Biochemist: The target is an acyl-CoA dehydrogenase from Nocardioides: MTALPSPHLLDTLGTAVDARLGADHPDRAFTIKLCAEAIGFSWILSRRMPDGHVGRRARTSAALLLELAFPEMRAGVRHQLSVACEIIATGAHVPLTD

The starting nanobody, numbered sequentially along the chain: QVQLVESGGGLVQAGGSLRLSCAASGSIDSNFYFGWYRQAPGKQRELVAVINRRGLIYYADSVEGRSTISSDNAKNTVYLQLSSLKPEDTAVYYCNAFRVDRYTWDTVEDYWGQGTQVTVSS

Modelled complex:
Amino acid sequence: MTALPSPHLLDTLGTAVDARLGADHPDRAFTIKLCAEAIGFSWILSRRMPDGHVGRRARTSAALLLELAFPEMRAGVRHQLSVACEIIATGAHVPLTD
Amino acid sequence: QVQLVESGGGLVQAGGSLRLSCAASGSIDSNFYFGWYRQAPGKQRELVAVINRRGLIYYADSVEGRSTISSDNAKNTVYLQLSSLKPEDTAVYYCNAFRVDRYTWDTVEDYWGQGTQVTVSS
Repeated sequence: MTALPSPHLLDTLGTAVDARLGADHPDRAFTIKLCAEAIGFSWILSRRMPDGHVGRRARTSAALLLELAFPEMRAGVRHQLSVACEIIATGAHVPLTD
Repeated sequence: QVQLVESGGGLVQAGGSLRLSCAASGSIDSNFYFGWYRQAPGKQRELVAVINRRGLIYYADSVEGRSTISSDNAKNTVYLQLSSLKPEDTAVYYCNAFRVDRYTWDTVEDYWGQGTQVTVSS
């Protein structure tokens, strides 16, 4: 396990998404993809400009992407997913630096 | 390869506004990020704003609330609207395009424009 997105990122996101949507949810794969993109955006910028905001940027990015893609999803579920992205981005402390 | 041409710089009074444009040409895909950086005399180049092809945006704290980055993906053109300009915003503004490897997130291509001067008078 070495680089982002690592296999662990996608597995970790899958677990977080399943906990909020259910493993059989028809939007599971697309939701994982959006969350991975938000986390990736934040980490790519952190590599170019380390500012200590990797978690917050991942959360705000995920919230935006989820709102655009799933405006009818409950706002609380979008929030929980975006917070999960923040935790994963920060806690990806992350095997990503091996 | 990618070429970037900035435009829209100039002299403006404090409190005013400017819109900078960056026209990109060449082989551009969905793994590209576009950004604006600036460099004032005697200072290091600093990030102003970044946008990706999906529309995710980041602003540096120094310009938050006073700038808007946007893109027209059909024209491969990125814009930076600056408002409430201050003399400390005086700098050469550079357009940047960089491509990342979608799996490693490493920058694999990095392109810069020649810059456009923005001068804010009191």

Structural biologist: All structures and binding outcomes here are computed predictions, not assay results.

Biochemist: The first candidate puts leucine in place of the binder's Phe98 and methionine in place of Arg102, both in CDR3. Phe98 packs against target Ile44 and Arg48; Arg102 grazes Pro5. Is the predicted effect on affinity positive, negative or null?

Structural biologist: Negative, most likely. Leu98 keeps only Arg48, and Met102 finds no steady partner. The smaller leucine may cover less helix, though either mutation could be responsible.

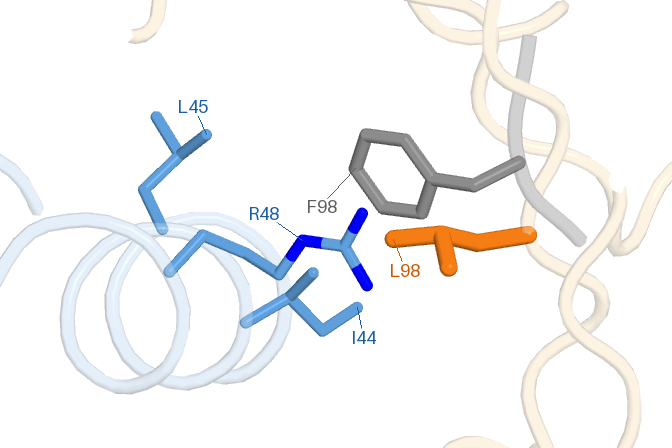
Leucine (orange) in place of Phe98 (gray), with target Ile44, Leu45 and Arg48 (blue). Only one of the repeated predictions is pictured each time, with dashes for its possible hydrogen bonds; a bond that most other predictions lack is treated as absent in the text.

Biochemist: Try leucine in place of Arg54 in CDR2 and histidine in place of Tyr103 in CDR3. Arg54 salt-bridges target Glu37 and touches Leu65; Tyr103 brushes Ala3, Leu4 and Pro5. Stronger or weaker?

Structural biologist: Stronger, the predictions suggest, so this becomes the working design. Leu54 packs against Glu37, whose salt bridge passes to binder Arg102. His103 packs on target Ala3 and Leu4 and hydrogen-bonds to Leu4's backbone. Either rearrangement might help.

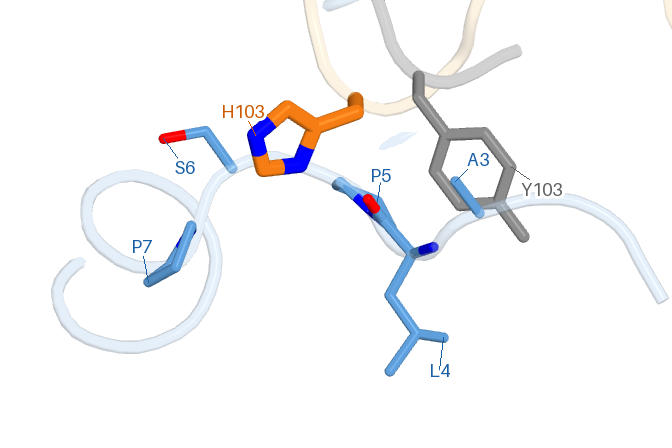
Histidine in place of Tyr103, beside target Ala3 through Pro7.

Biochemist: Next, glycine in place of Leu56, which rests on target Phe41, Ser61 and Leu65, and serine in place of Thr104, which skims Arg47. Is this predicted to bind more strongly?

Structural biologist: No, far more weakly, and no reliable binding arrangement emerges. I suspect glycine leaves a largely hydrophobic patch uncovered, but the serine could contribute.

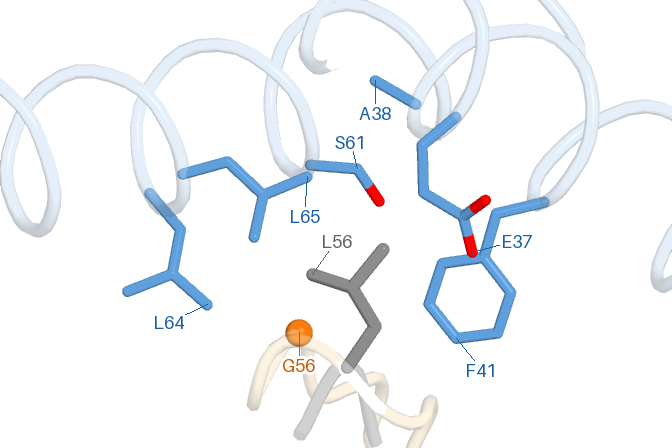
Glycine in place of Leu56, near target Phe41, Ser61 and Leu65.

Biochemist: Val50 in CDR2 sits against target Leu45. How do you rate isoleucine in its place?

Structural biologist: Null for predicted affinity, so valine stays. Isoleucine keeps that contact, and an extra carbon seems tolerable, although binder His103 loses its hydrogen bond and Asp110 its salt bridge to target Arg48.

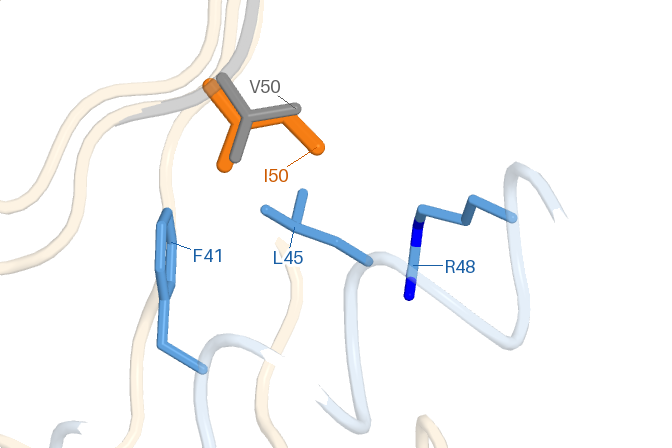
Isoleucine in place of Val50, near target Phe41, Leu45 and Arg48.

Biochemist: Binder Leu54 and Arg102 both engage target Glu37. Would histidine in place of Leu54 and asparagine in place of Arg102 strengthen or weaken binding?

Structural biologist: Weaken it greatly, by the predictions. His54 hardly reaches Glu37, and the short, neutral Asn102 has no lasting contact. Losing both holds on that glutamate is a plausible cause.

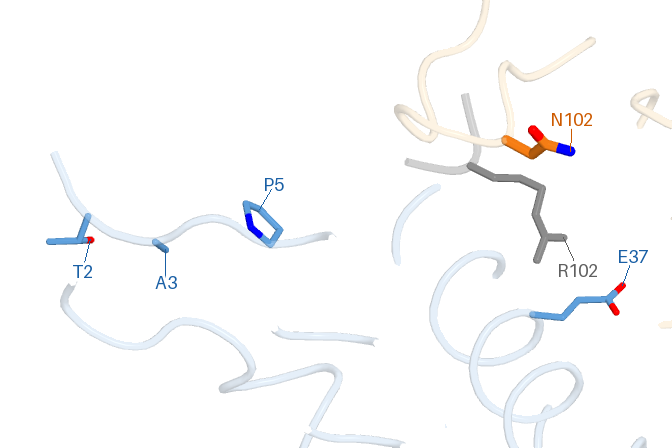
Asparagine in place of Arg102, near target Pro5 and Glu37.

Biochemist: In CDR3, Asn96 hydrogen-bonds to target Arg48 and Asp110 salt-bridges it. Does arginine in place of Asn96, with glutamate in place of Asp110, give a stronger binder?

Structural biologist: No, a much weaker one is predicted, with no dependable placement on the target. A bulky positive residue may crowd or repel Arg48, though the longer glutamate could also fit poorly.

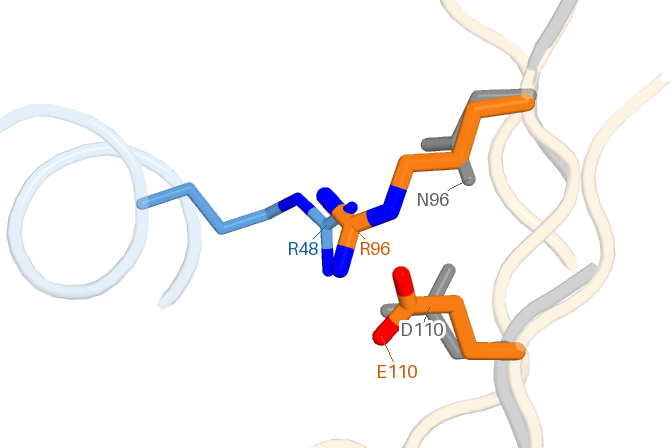
Arginine in place of Asn96 and glutamate in place of Asp110, laid onto the working design's pose beside target Arg48.

Biochemist: Rate valine in place of Ile57, a CDR2 residue that just brushes target Phe41.

Structural biologist: Probably null in the predictions, so isoleucine stays. Valine touches just as lightly, suggesting little depends on the missing carbon.

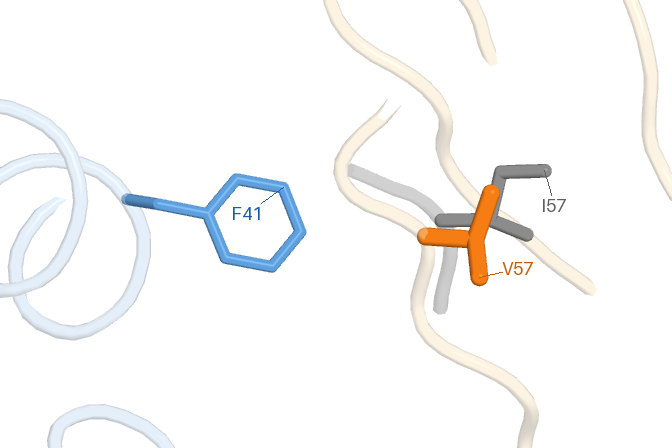
Valine in place of Ile57, near target Phe41.

Biochemist: Back to the contact with target Leu45: would phenylalanine in place of Val50 be stronger or weaker?

Structural biologist: Weaker, as modelled. The ring still meets Leu45 but may be too bulky. The same binder His103 and Asp110 bonds disappear as with the harmless isoleucine, so those losses alone don't explain it.

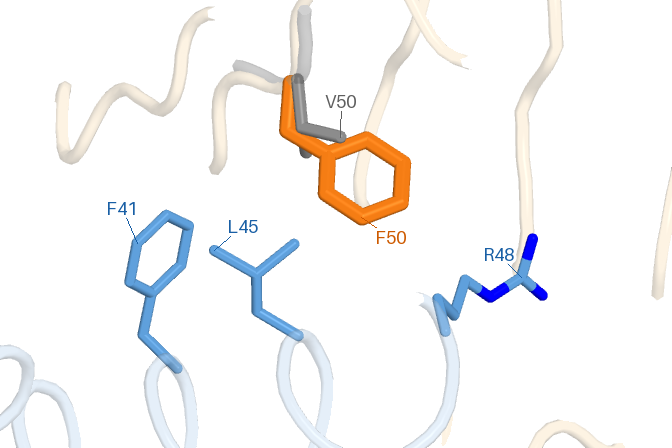
Phenylalanine in place of Val50, near target Phe41, Leu45 and Arg48.

Biochemist: Is phenylalanine in place of Leu56, on the target's Phe41, Ser61 and Leu65 patch, a stronger binder?

Structural biologist: No, it is predicted to be far weaker. It keeps Phe41 and Leu65 and gains Glu37 and Ala38, but leaves Ser61. The broad ring apparently suits this space between helices poorly.

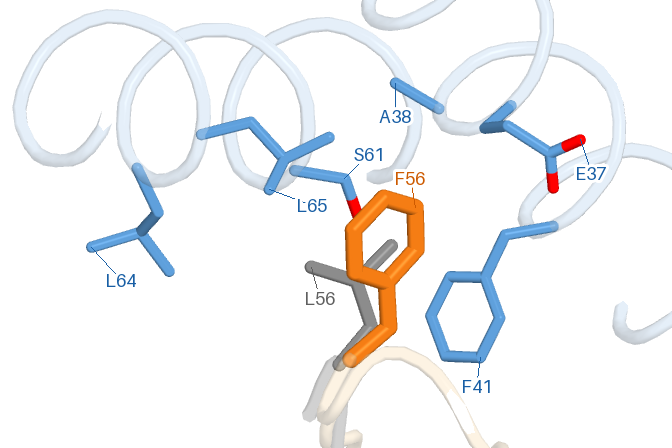
Phenylalanine in place of Leu56, among target Glu37, Ala38, Phe41, Ser61 and Leu65.

Biochemist: On that same patch, how do you rate isoleucine in place of Leu56?

Structural biologist: Negative for predicted affinity. It retains all three target partners and adds Glu37, while binder Tyr37 and His103 lose hydrogen bonds. Since the size is unchanged, leucine's branching probably fits better.

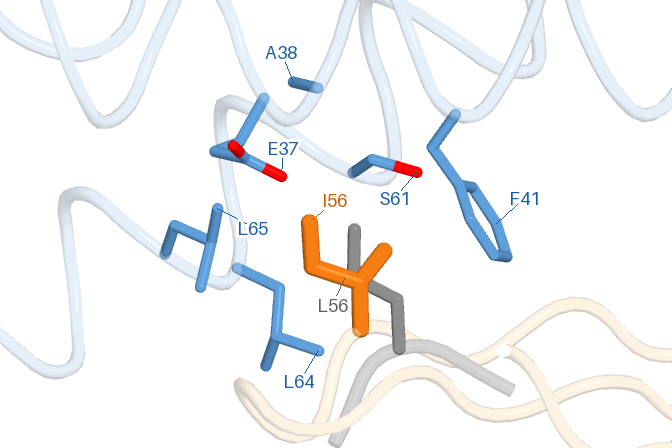
Isoleucine in place of Leu56, among target Glu37, Phe41, Ser61 and Leu65.

Biochemist: Phe98 packs on target Arg48 and Asp110 pairs with its charge. With alanine in place of Phe98 and glutamine in place of Asp110, is the candidate stronger or weaker?

Structural biologist: Weaker, it seems from the model. Ala98 scarcely touches Arg48, Gln110 has no stable partner, and binder Asn96 and Thr107 lose their hydrogen bonds to it. That loosened grip likely explains the decline.

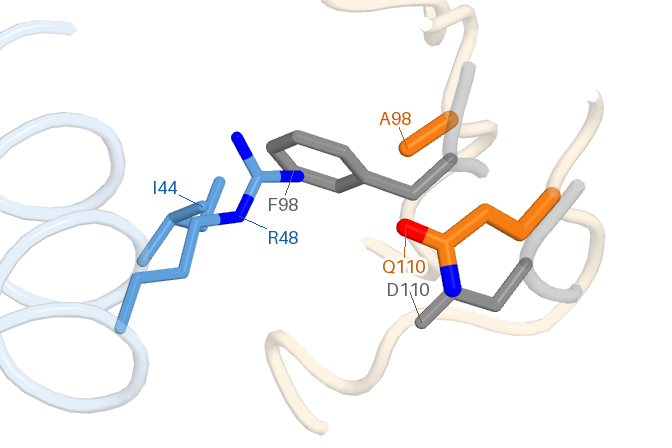
Alanine in place of Phe98 and glutamine in place of Asp110, near target Ile44 and Arg48.

Biochemist: Take glutamine in place of Arg102, which salt-bridges target Glu37, and valine in place of Thr107, which hydrogen-bonds to Arg48. Is binding stronger?

Structural biologist: No, weaker binding is expected. Gln102 makes no steady contact, and Val107, lacking a hydroxyl, only grazes Arg48. Either lost polar interaction could account for it.

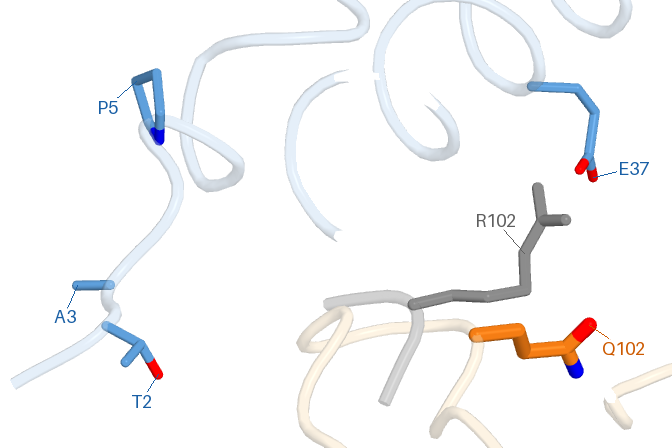
Glutamine in place of Arg102, near target Pro5 and Glu37.

Biochemist: Asp106 in CDR3 salt-bridges target Arg47. Is threonine in its place positive, negative or null?

Structural biologist: Positive in the predictions, and it joins the working design. Threonine gives up the bridge and only brushes target Ile44 and Arg47, so the contacts don't explain the gain.

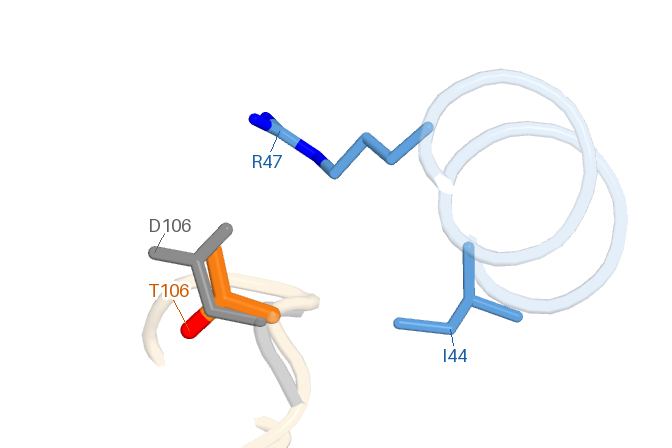
Threonine in place of Asp106, near target Ile44 and Arg47.

Biochemist: Now tryptophan in place of Tyr58 in CDR2 and isoleucine in place of Asn96. Tyr58 packs on target Phe41, Leu45 and Met49 and hydrogen-bonds to Asp51; Asn96 bonds to Arg48. Stronger or weaker?

Structural biologist: Stronger, as computed, and both mutations are kept. Trp58 retains the three hydrophobic partners without the hydrogen bond. Ile96 has no steady target contact, and binder Tyr37 releases Arg48. The larger ring may cover its patch better, though I can't separate the two effects.

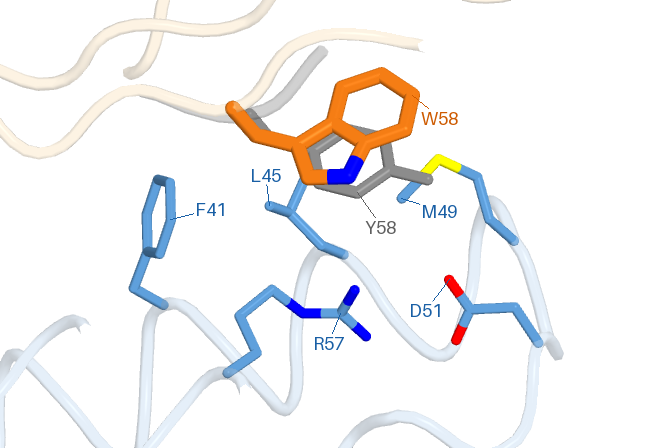
Tryptophan in place of Tyr58, near target Phe41, Leu45, Met49 and Asp51.

Biochemist: Leu54 now touches target Glu37 and Leu65, while His103 only skims Leu4, Pro5 and Ser6. Is lysine in place of Leu54, with glycine in place of His103, stronger?

Structural biologist: No, it's predicted to be weaker. Lys54 packs on Glu37 without a salt bridge and loses Leu65; Gly103 just brushes Ser6. Reduced packing or a floppier loop might be responsible.

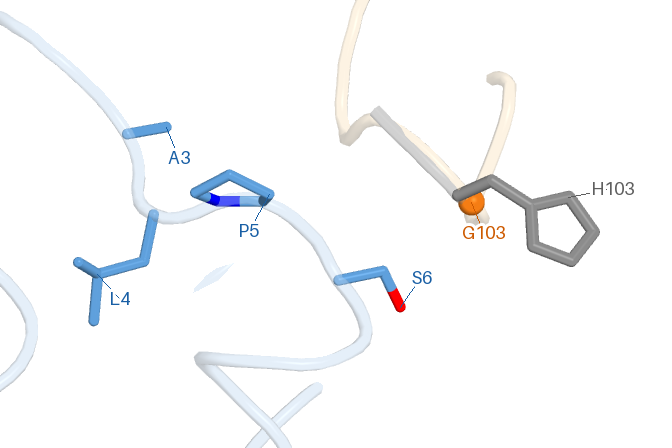
Glycine in place of His103, beside target Ala3 through Ser6.

Biochemist: Rate glutamine in place of Leu56, on target Phe41, Ser61 and Leu65, together with phenylalanine in place of Asp110, the partner of Arg48.

Structural biologist: Strongly negative for predicted affinity. Gln56 keeps Phe41 and Leu65 and hydrogen-bonds to Glu37's backbone. Phe110 packs on Arg48, while binder Phe98 loses that contact. A polar group on a greasy patch and a missing salt bridge could both hurt.

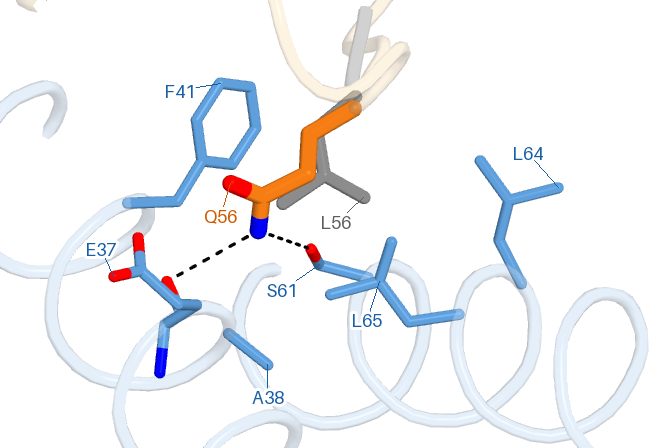
Glutamine in place of Leu56, among target Glu37, Phe41, Ser61 and Leu65.

Biochemist: Which design comes out best?

Structural biologist: The one with Leu54, Trp58, Ile96, His103 and Thr106, predicted to bind far better than the start: QVQLVESGGGLVQAGGSLRLSCAASGSIDSNFYFGWYRQAPGKQRELVAVINRLGLIWYADSVEGRSTISSDNAKNTVYLQLSSLKPEDTAVYYCIAFRVDRHTWTTVEDYWGQGTQVTVSS

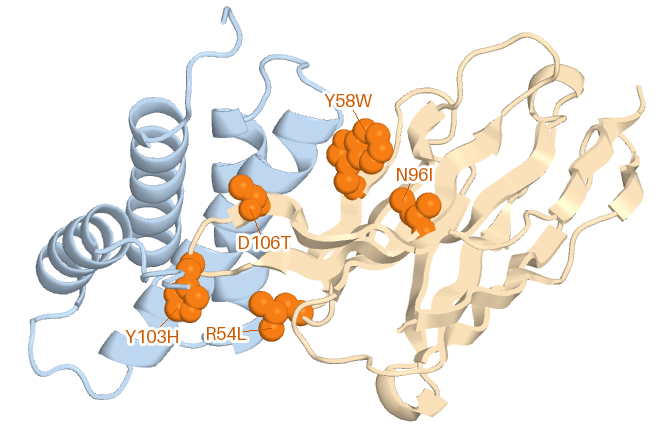
The final complex, with the target pale blue, the binder pale orange and the mutated side chains as orange spheres.

Biochemist: So what does this target want?

Structural biologist: The predictions favor hydrophobic cover for its helices. Binder Leu56 fits target Phe41, Ser61 and Leu65, with Leu54 alongside. Trp58 spans target Phe41, Leu45 and Met49, and position 50 suits valine or isoleucine. Binder Tyr33 and Val100 cover target Ile44, framework Leu47 meets Met49, and Trp105 lies against Ala36, Glu37, Gly40 and Trp43.

They also favor a positive partner, Arg102, for target Glu37, and Phe98's ring, Thr107's hydroxyl and Asp110's charge around target Arg48, though evidence from paired mutations is less certain. The bridge to target Arg47 appears dispensable. They disfavor replacing Leu56, putting phenylalanine at 50, and stripping Glu37 or Arg48 of those partners.